The target is a bacterial four helix bundle protein.

Target sequence: MQNDKSKFKDEFKRRIYRFALEIIRFIDELPKGNTCKIIGNQLLRSATSIGANIIEASAASSRKDYTNFFNYSLKSANETKFWLALLRDSGKADKDRTNILLKETNEIANILASSILTLKGKR

Starting binder sequence: MKKEVYRVGNWTVTLYFDEDEPESKDAERKIVYEGDDGVLELTLKGITLKDAYEIAEAILEVFRKQ

Predicted structure:
């Protein structure tokens, strides 16, 4: 039987994976044009990197290395927020749908930041 | 490595690039976005220099409206 901390980490990984799937769907529905294509490509990379770095943390050889992968994931989450905001504010993407994704990105980033503080003994 | 600096209000957007292979998608290009409350570094992979300029212009357009 999993303990509560292990169950939370598994649920968090699944949440990040579902978020990546929603980002892929969002990108597929962007308007045609080079601007949306190139920003969408950057958004795809940053959004999928959130989960990829958490998976890499599972293979970490030290606490410092583990924490670094969480830092990389947080950086990717902040980059994802930037690309989403750019698409919304440039008028390329639906405001309401984009704001839902921005809220989820923020929640993921807050969990990552809190985890990093705990790993560093600062919370 | 070269850079082009754009300023809009309190924000600075800097595009870092290498002129030697403007059509290359293998070159890493970078945008650094700086404001009063922080710095965000955006690594641009898999795009040409022309496309990097297009991203920079999209950013500047948004900031001009703020």
């Amino acid at each position: 039987m999993q303990n509560d901390k292990s169950k939370f980490k598994d649920e968090f990984k699944r949440r990040i994976y579902r978020f990546a799937l929603e980002i892929i769907r969002f990108i597929d529905e962007l308007p045609k044009g080079n601007t949306c294509k190139i920003i969408g490509n950057q958004l795809l990379r940053s959004a999928t990197s959130i989960g990829a770095n958490i998976i890499e943390a599972s293979a970490a050889s030290s606490r410092k290395d583990y924490t670094n992968f969480f830092n990389y994931s947080l950086k990717s989450a902040n980059e994802t927020k930037f690309w989403l905001a750019l698409l919304r504010d440039s008028g390329k993407a639906d405001k309401d749908r984009t704001n839902i994704l921005l809220k989820e990105t923020n929640e993921i980033a807050n969990i990552l930041a809190s985890s990093i503080l705990t790993l560093k003994g600062k919370r | 490595m070269k850079k082009e600096v754009y300023r809009v209000g309190n924000w600075t957007v800097t595009l870092y690039f290498d002129e030697d292979e403007p059509e290359s998608k293998d070159a890493e290009r970078k945008i650094v976005y700086e404001g009063d409350d922080g710095v965000l570094e955006l690594t641009l992979k898999g795009i040409t220099l022309k496309d990097a300029y297009e991203i920079a212009e999209a950013i500047l357009e948004v900031f001009r409206k703020q």

All structures and effects described here are computed predictions, and real binding may differ.

The binder's loop residue Leu44 rests against the target's Gln42 and Trp83, while its helix residue Ile59 meets the target's Phe82 and Leu86. Verdict on Leu44Glu with Ile59Phe? Highly detrimental to predicted binding. No reliable bound pose emerges, and the two substitutions cannot be judged separately here.

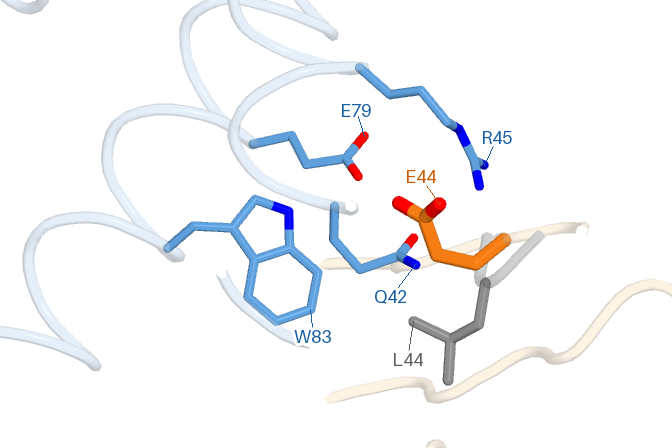
Leu44Glu is overlaid on the earlier pose, with the old side chain gray, the new one orange, and target Gln42, Arg45, Glu79 and Trp83 blue. Here and below, any dashes link polar atoms that lie close in one sampled model; the description keeps to bonds found in a majority of the models.

On the binder's helix, Asp51 hydrogen-bonds to the target's Asn34 and touches its Ile38. What's the verdict on Asp51Met? Unfavourable, with much weaker binding expected. The binder cannot be placed with confidence, perhaps because methionine cannot replace the carboxylate's hydrogen bond.

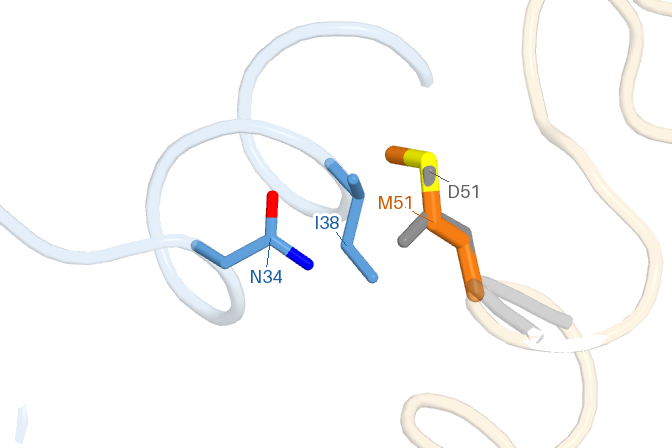
Asp51Met is overlaid on the earlier pose beside target Asn34 and Ile38.

Glu54, a turn along the binder's helix, lies against the target's Asn34, Thr35 and Ile38, hydrogen-bonding to Asn34 and to both the side chain and backbone of Thr35. Judge the Glu54Ala variant: does binding drop? Yes, it is predicted to drop. The pose becomes uncertain, probably because a methyl group can make none of those hydrogen bonds.

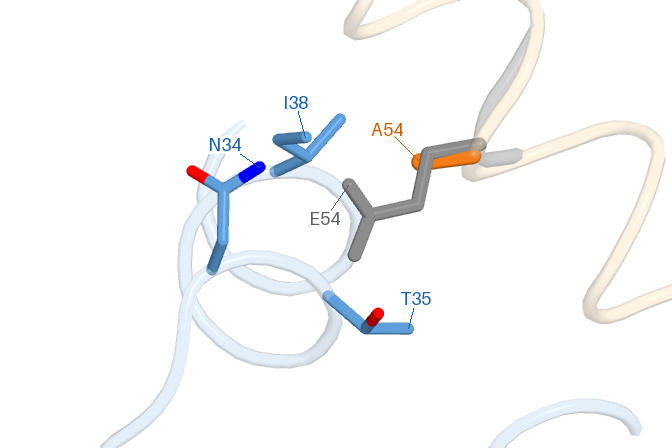
Glu54Ala appears with target Asn34, Thr35 and Ile38.

Ile59Leu moves a branch in the binder side chain that meets the target's Phe82 and Leu86. What does it do to the strength of the complex? It greatly weakens the modelled complex, leaving no dependable pose. Since both residues are hydrophobic and equal in size, shape seems to matter here.

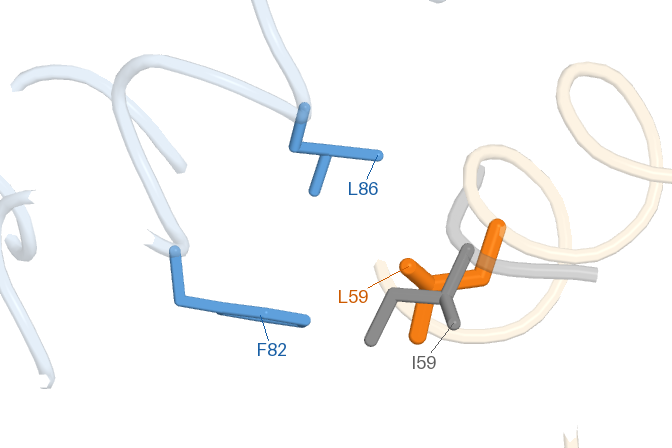
Ile59Leu appears with target Phe82 and Leu86.

Leu42, on the binder's fourth strand, contacts the target's Glu79, Phe82 and Trp83, and shares Trp83 with the binder's Leu44. Is Leu42Ile with Leu44Ala something you'd regret ordering? Probably, as predicted binding gets far worse. No convincing complex forms. Reshaping one leucine and shortening the other may loosen the fit around that tryptophan.

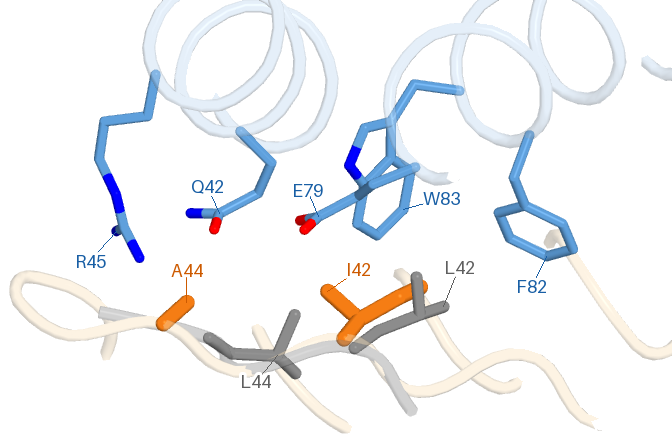
Leu42Ile and Leu44Ala are overlaid on the earlier pose near target Gln42, Glu79, Phe82 and Trp83.

Leu44Arg puts a long, positive side chain where the binder's leucine touches the target's Gln42 and Trp83. The verdict? Detrimental in the prediction, with no settled pose. Arginine can stack on tryptophan, but this spot appears to prefer a compact nonpolar group.

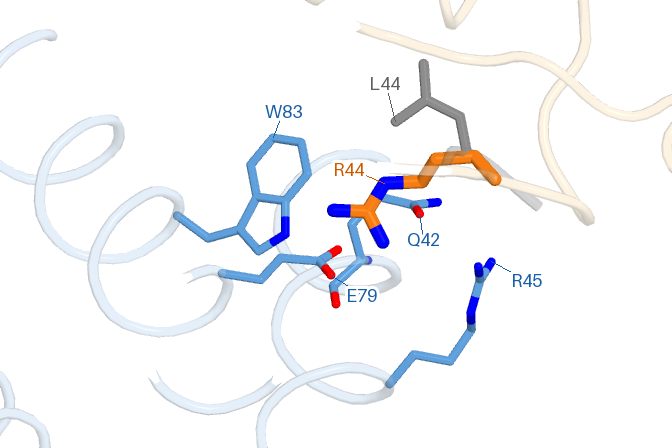
Leu44Arg is overlaid on the earlier pose near target Gln42, Arg45, Glu79 and Trp83.

The binder's loop residue Lys45 lies against the target's Arg45, and its backbone hydrogen-bonds to that arginine and the target's Gln42. What's the verdict on Lys45Glu? Favourable: predicted binding improves greatly. Glutamate still lies against the arginine and keeps the backbone bond to Gln42, though it loses the other. No salt bridge appears, so the likely benefit is relief of repulsion between two positive side chains. This variant replaces the starting binder as the working design.

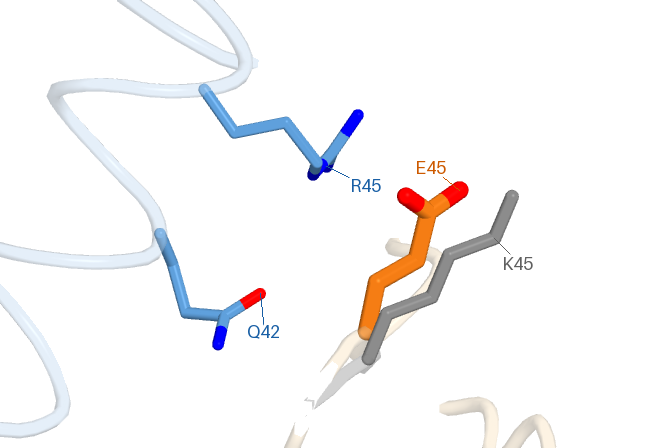
Lys45Glu appears with target Gln42 and Arg45.

On the binder's helix, Asp51 bonds to the target's Asn34, and Ile55 nestles against the target's Ile38 and Trp83. Judge the variant with Asp51Phe and Ile55Thr: does binding drop? Yes, computed binding drops steeply, and the pose is unresolved. Losing a hydrogen bond, making a hydrophobic contact more polar, or both could be responsible.

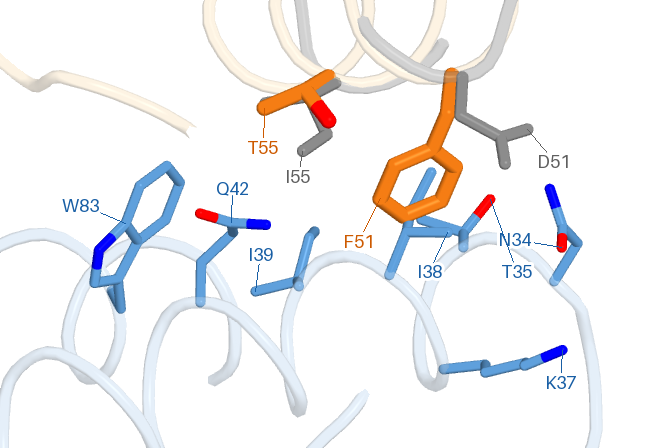
Asp51Phe and Ile55Thr are overlaid on the earlier pose near target Asn34, Ile38 and Trp83.

The binder's helix residue Ala58 only grazes the target's Thr35, Ile39 and Leu86, and its terminal Gln66 just brushes the target's Asp89. What do Ala58Leu and Gln66Leu do to the complex? They are expected to weaken it greatly. Leu58 reaches the target's Leu86 and Ser90, while Leu66 finds no lasting partner. The binder's Glu54 loses its hold on the target's Thr35 backbone and Ile38, which binder Ile47 now touches. Extra bulk at 58 may shift the helix, though neither substitution is tested alone.

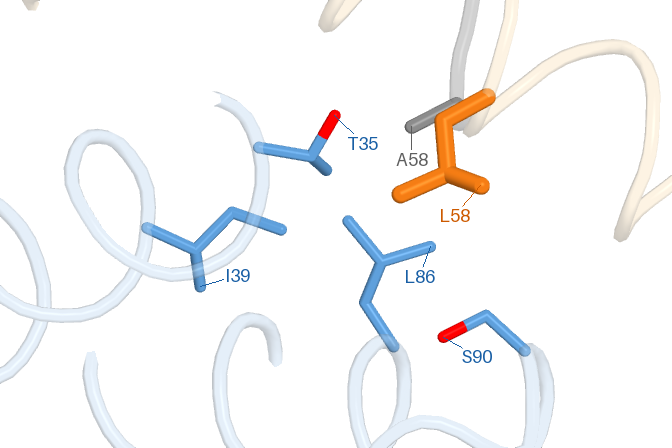
Ala58Leu appears with target Thr35, Ile39, Leu86 and Ser90.

The binder's Glu45 lies along the target's Arg45, and its Ile59 against the target's Phe82 and Leu86. Would you regret ordering Glu45Ser with Ile59Ala? Probably, since modelled binding gets much worse. No trustworthy pose remains. The pair removes both a negative charge and hydrophobic bulk, and either loss could matter.

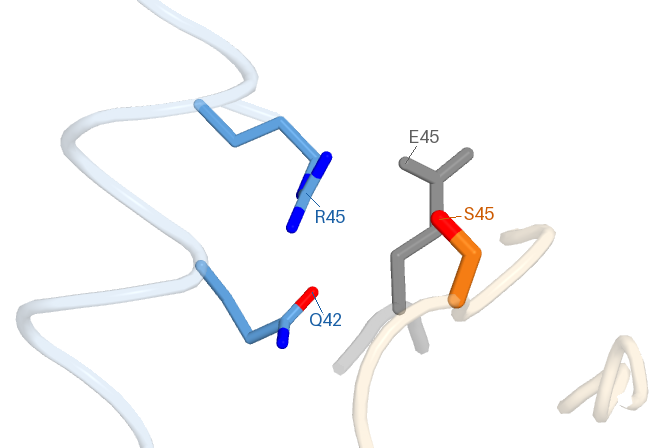
Glu45Ser appears with target Gln42 and Arg45.

Ile59Phe, now alone, offers the target's Phe82 and Leu86 an aromatic ring in place of isoleucine. The verdict? Strongly detrimental to expected binding. The binder's placement is uncertain, and as with leucine, hydrophobicity apparently cannot make up for a different shape.

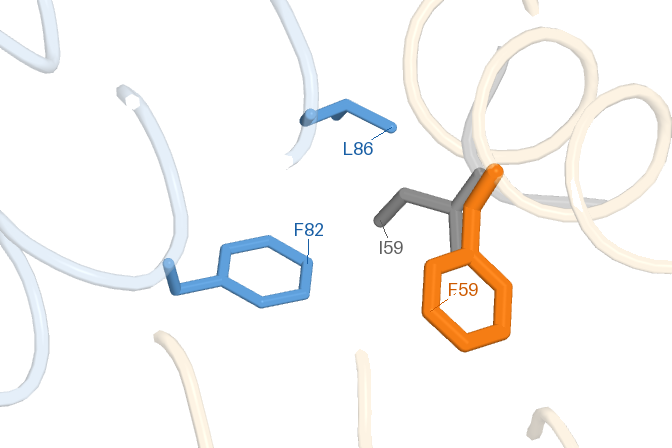
Ile59Phe appears with target Phe82 and Leu86.

In the working design, Leu44 leans on the target's Trp83. What's the verdict on Leu44Ile? Unfavourable, with far weaker predicted binding and no clear pose. Branching closer to the backbone may distort the loop or spoil its fit against the ring.

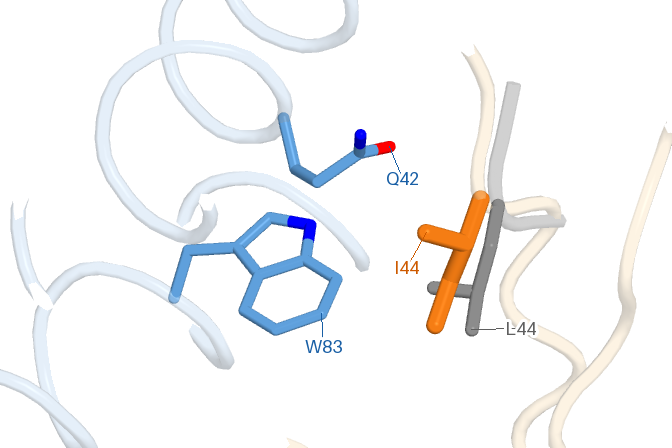
Leu44Ile appears with target Gln42 and Trp83.

Leu44Lys brings a flexible chain with a charged tip to that same contact with the target's Trp83. Judge this variant: does binding drop? Yes, it falls sharply in the prediction. The complex is again poorly defined, consistent with a site that needs both leucine's shape and its nonpolar surface.

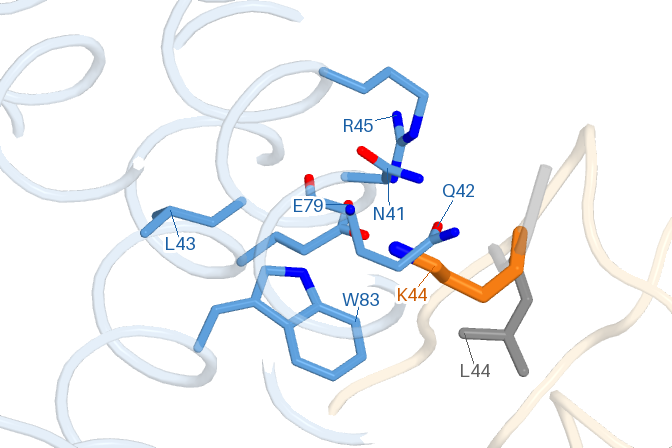
Leu44Lys is overlaid on the earlier pose near target Gln42, Arg45, Glu79 and Trp83.

The binder's Leu42 spans the target's Glu79, Phe82 and Trp83. What does Leu42Ile alone do to the strength of the complex? It weakens it, as modelled. Isoleucine keeps the same partners, but the binder's Val62 loses touch with the target's Leu86, suggesting that the binder sits a little differently.

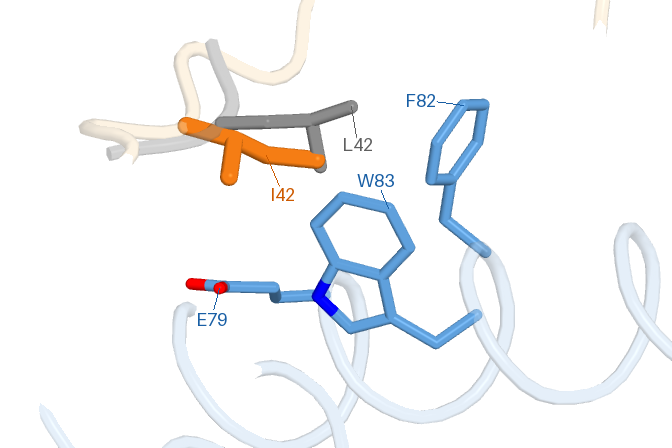
Leu42Ile appears with target Glu79, Phe82 and Trp83.

Glu45Asp shortens the binder side chain beside the target's Arg45, and Ile55Met removes the branch from the one against the target's Ile38 and Trp83. Is this pair an order you'd regret? Probably, because computed binding is far worse. With no credible pose, the contacts cannot tell us which substitution is responsible.

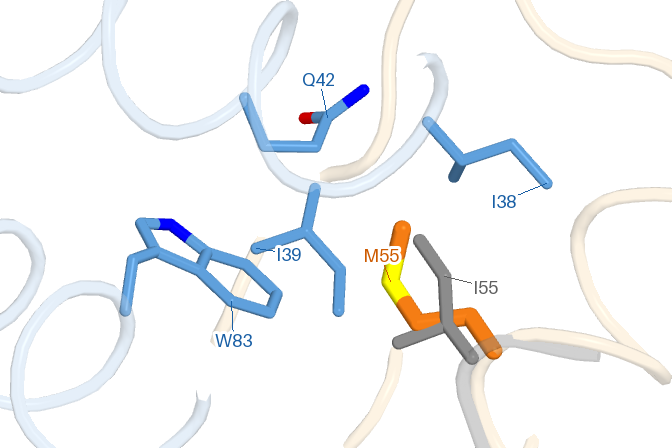
Ile55Met appears with target Ile38, Ile39, Gln42 and Trp83.

Leu42Trp sets a large ring system where the binder's leucine meets the target's Glu79, Phe82 and Trp83. The verdict? Severely detrimental to predicted binding. The new side chain keeps Glu79 and Phe82 but misses Trp83. Binder Leu40 also parts from target Phe82, and binder Val62 from target Leu86, as though the bulk wedges the surfaces apart.

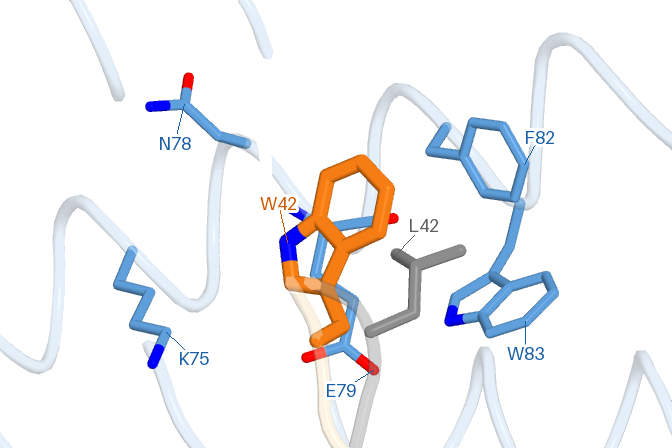
Leu42Trp appears with target Lys75, Asn78, Glu79, Phe82 and Trp83.

The binder's Glu45 touches the target's Arg45 and bonds through its backbone to the target's Gln42. What's the verdict on Glu45Asp alone? Neutral: expected binding is about the same, and the working design keeps glutamate. Aspartate adds a salt bridge and a backbone hydrogen bond to the arginine without evident benefit, so charge may matter more than exact geometry. This also points to Ile55Met as the likelier problem in the earlier pair.

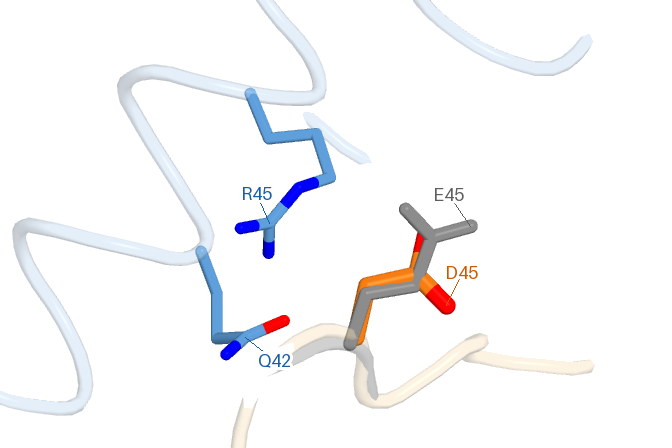
Glu45Asp appears with target Gln42 and Arg45.

Leu40, on the binder's fourth strand, touches the target's Phe82, while Ala56 on the binder's helix has no consistent target contact. Judge the variant with Leu40Met and Ala56Val: does binding drop? No, it is predicted to climb, and both substitutions enter the working design. Met40 now meets the target's Asn78 and Glu79, and Val56 still has no regular partner there. A backbone hydrogen bond to the target's Arg45 passes from binder Thr43 to Glu45. Methionine's reach could help, or valine could steady the binder's own fold, but their shares are unknown.

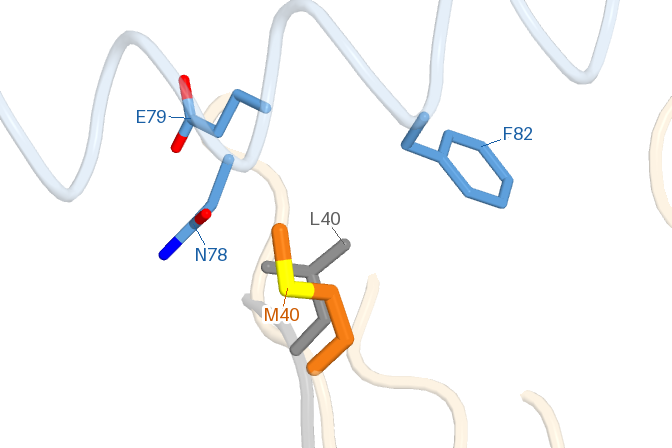
Leu40Met appears with target Asn78, Glu79 and Phe82.

Tyr33, on the binder's third strand, rests on the target's Phe82. What does Tyr33Val do to the strength of the complex? It strengthens the predicted complex and joins the working design. Valine touches the same phenylalanine, so the contacts do not explain the gain. A smaller side chain well suited to strands may simply fit more easily.

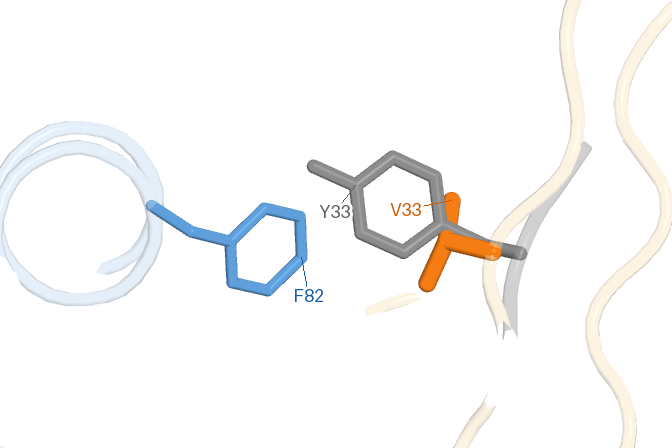
Tyr33Val appears with target Phe82.

The best design overall carries Tyr33Val, Leu40Met, Lys45Glu and Ala56Val, and is predicted to bind far better than the start.

Final binder sequence: MKKEVYRVGNWTVTLYFDEDEPESKDAERKIVVEGDDGVMELTLEGITLKDAYEIVEAILEVFRKQ

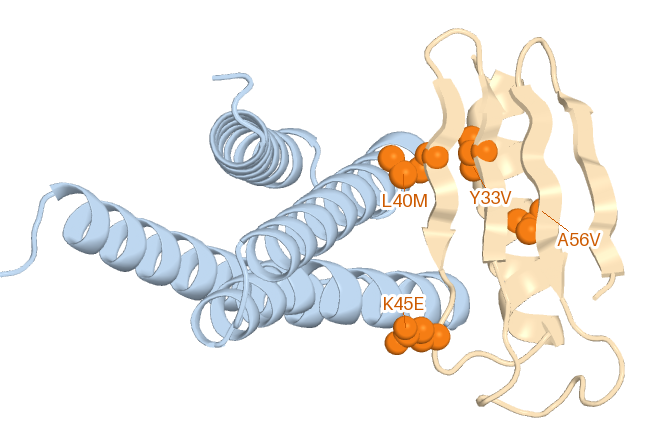
The final complex shows the target in pale blue and the binder in pale orange, with side chains that differ from the start as orange spheres.

The predictions favour a binder that covers the target's Ile38, Phe82, Trp83 and Leu86 with closely fitting aliphatic side chains. On the binder, that means leucine at 42 and 44 and isoleucine at 59, where even swapping one isomer for the other is costly. Its Ile55 and Val62 complete this surface, though the former is varied only in pairs and the latter not at all. Nearby, valine is preferred to tyrosine at 33, and Met40, which ends up against the target's Asn78, is favoured together with Val56.

Around that patch, the predictions favour acidic binder residues: Asp51 and Glu54 to hydrogen-bond at the target's Asn34 and Thr35, and glutamate or aspartate at 45 beside the target's Arg45. They argue against lysine at binder position 45, charge at 44, aromatic bulk at 42 or 59, nonpolar replacements at 51 or 54, and leucines introduced together at 58 and 66.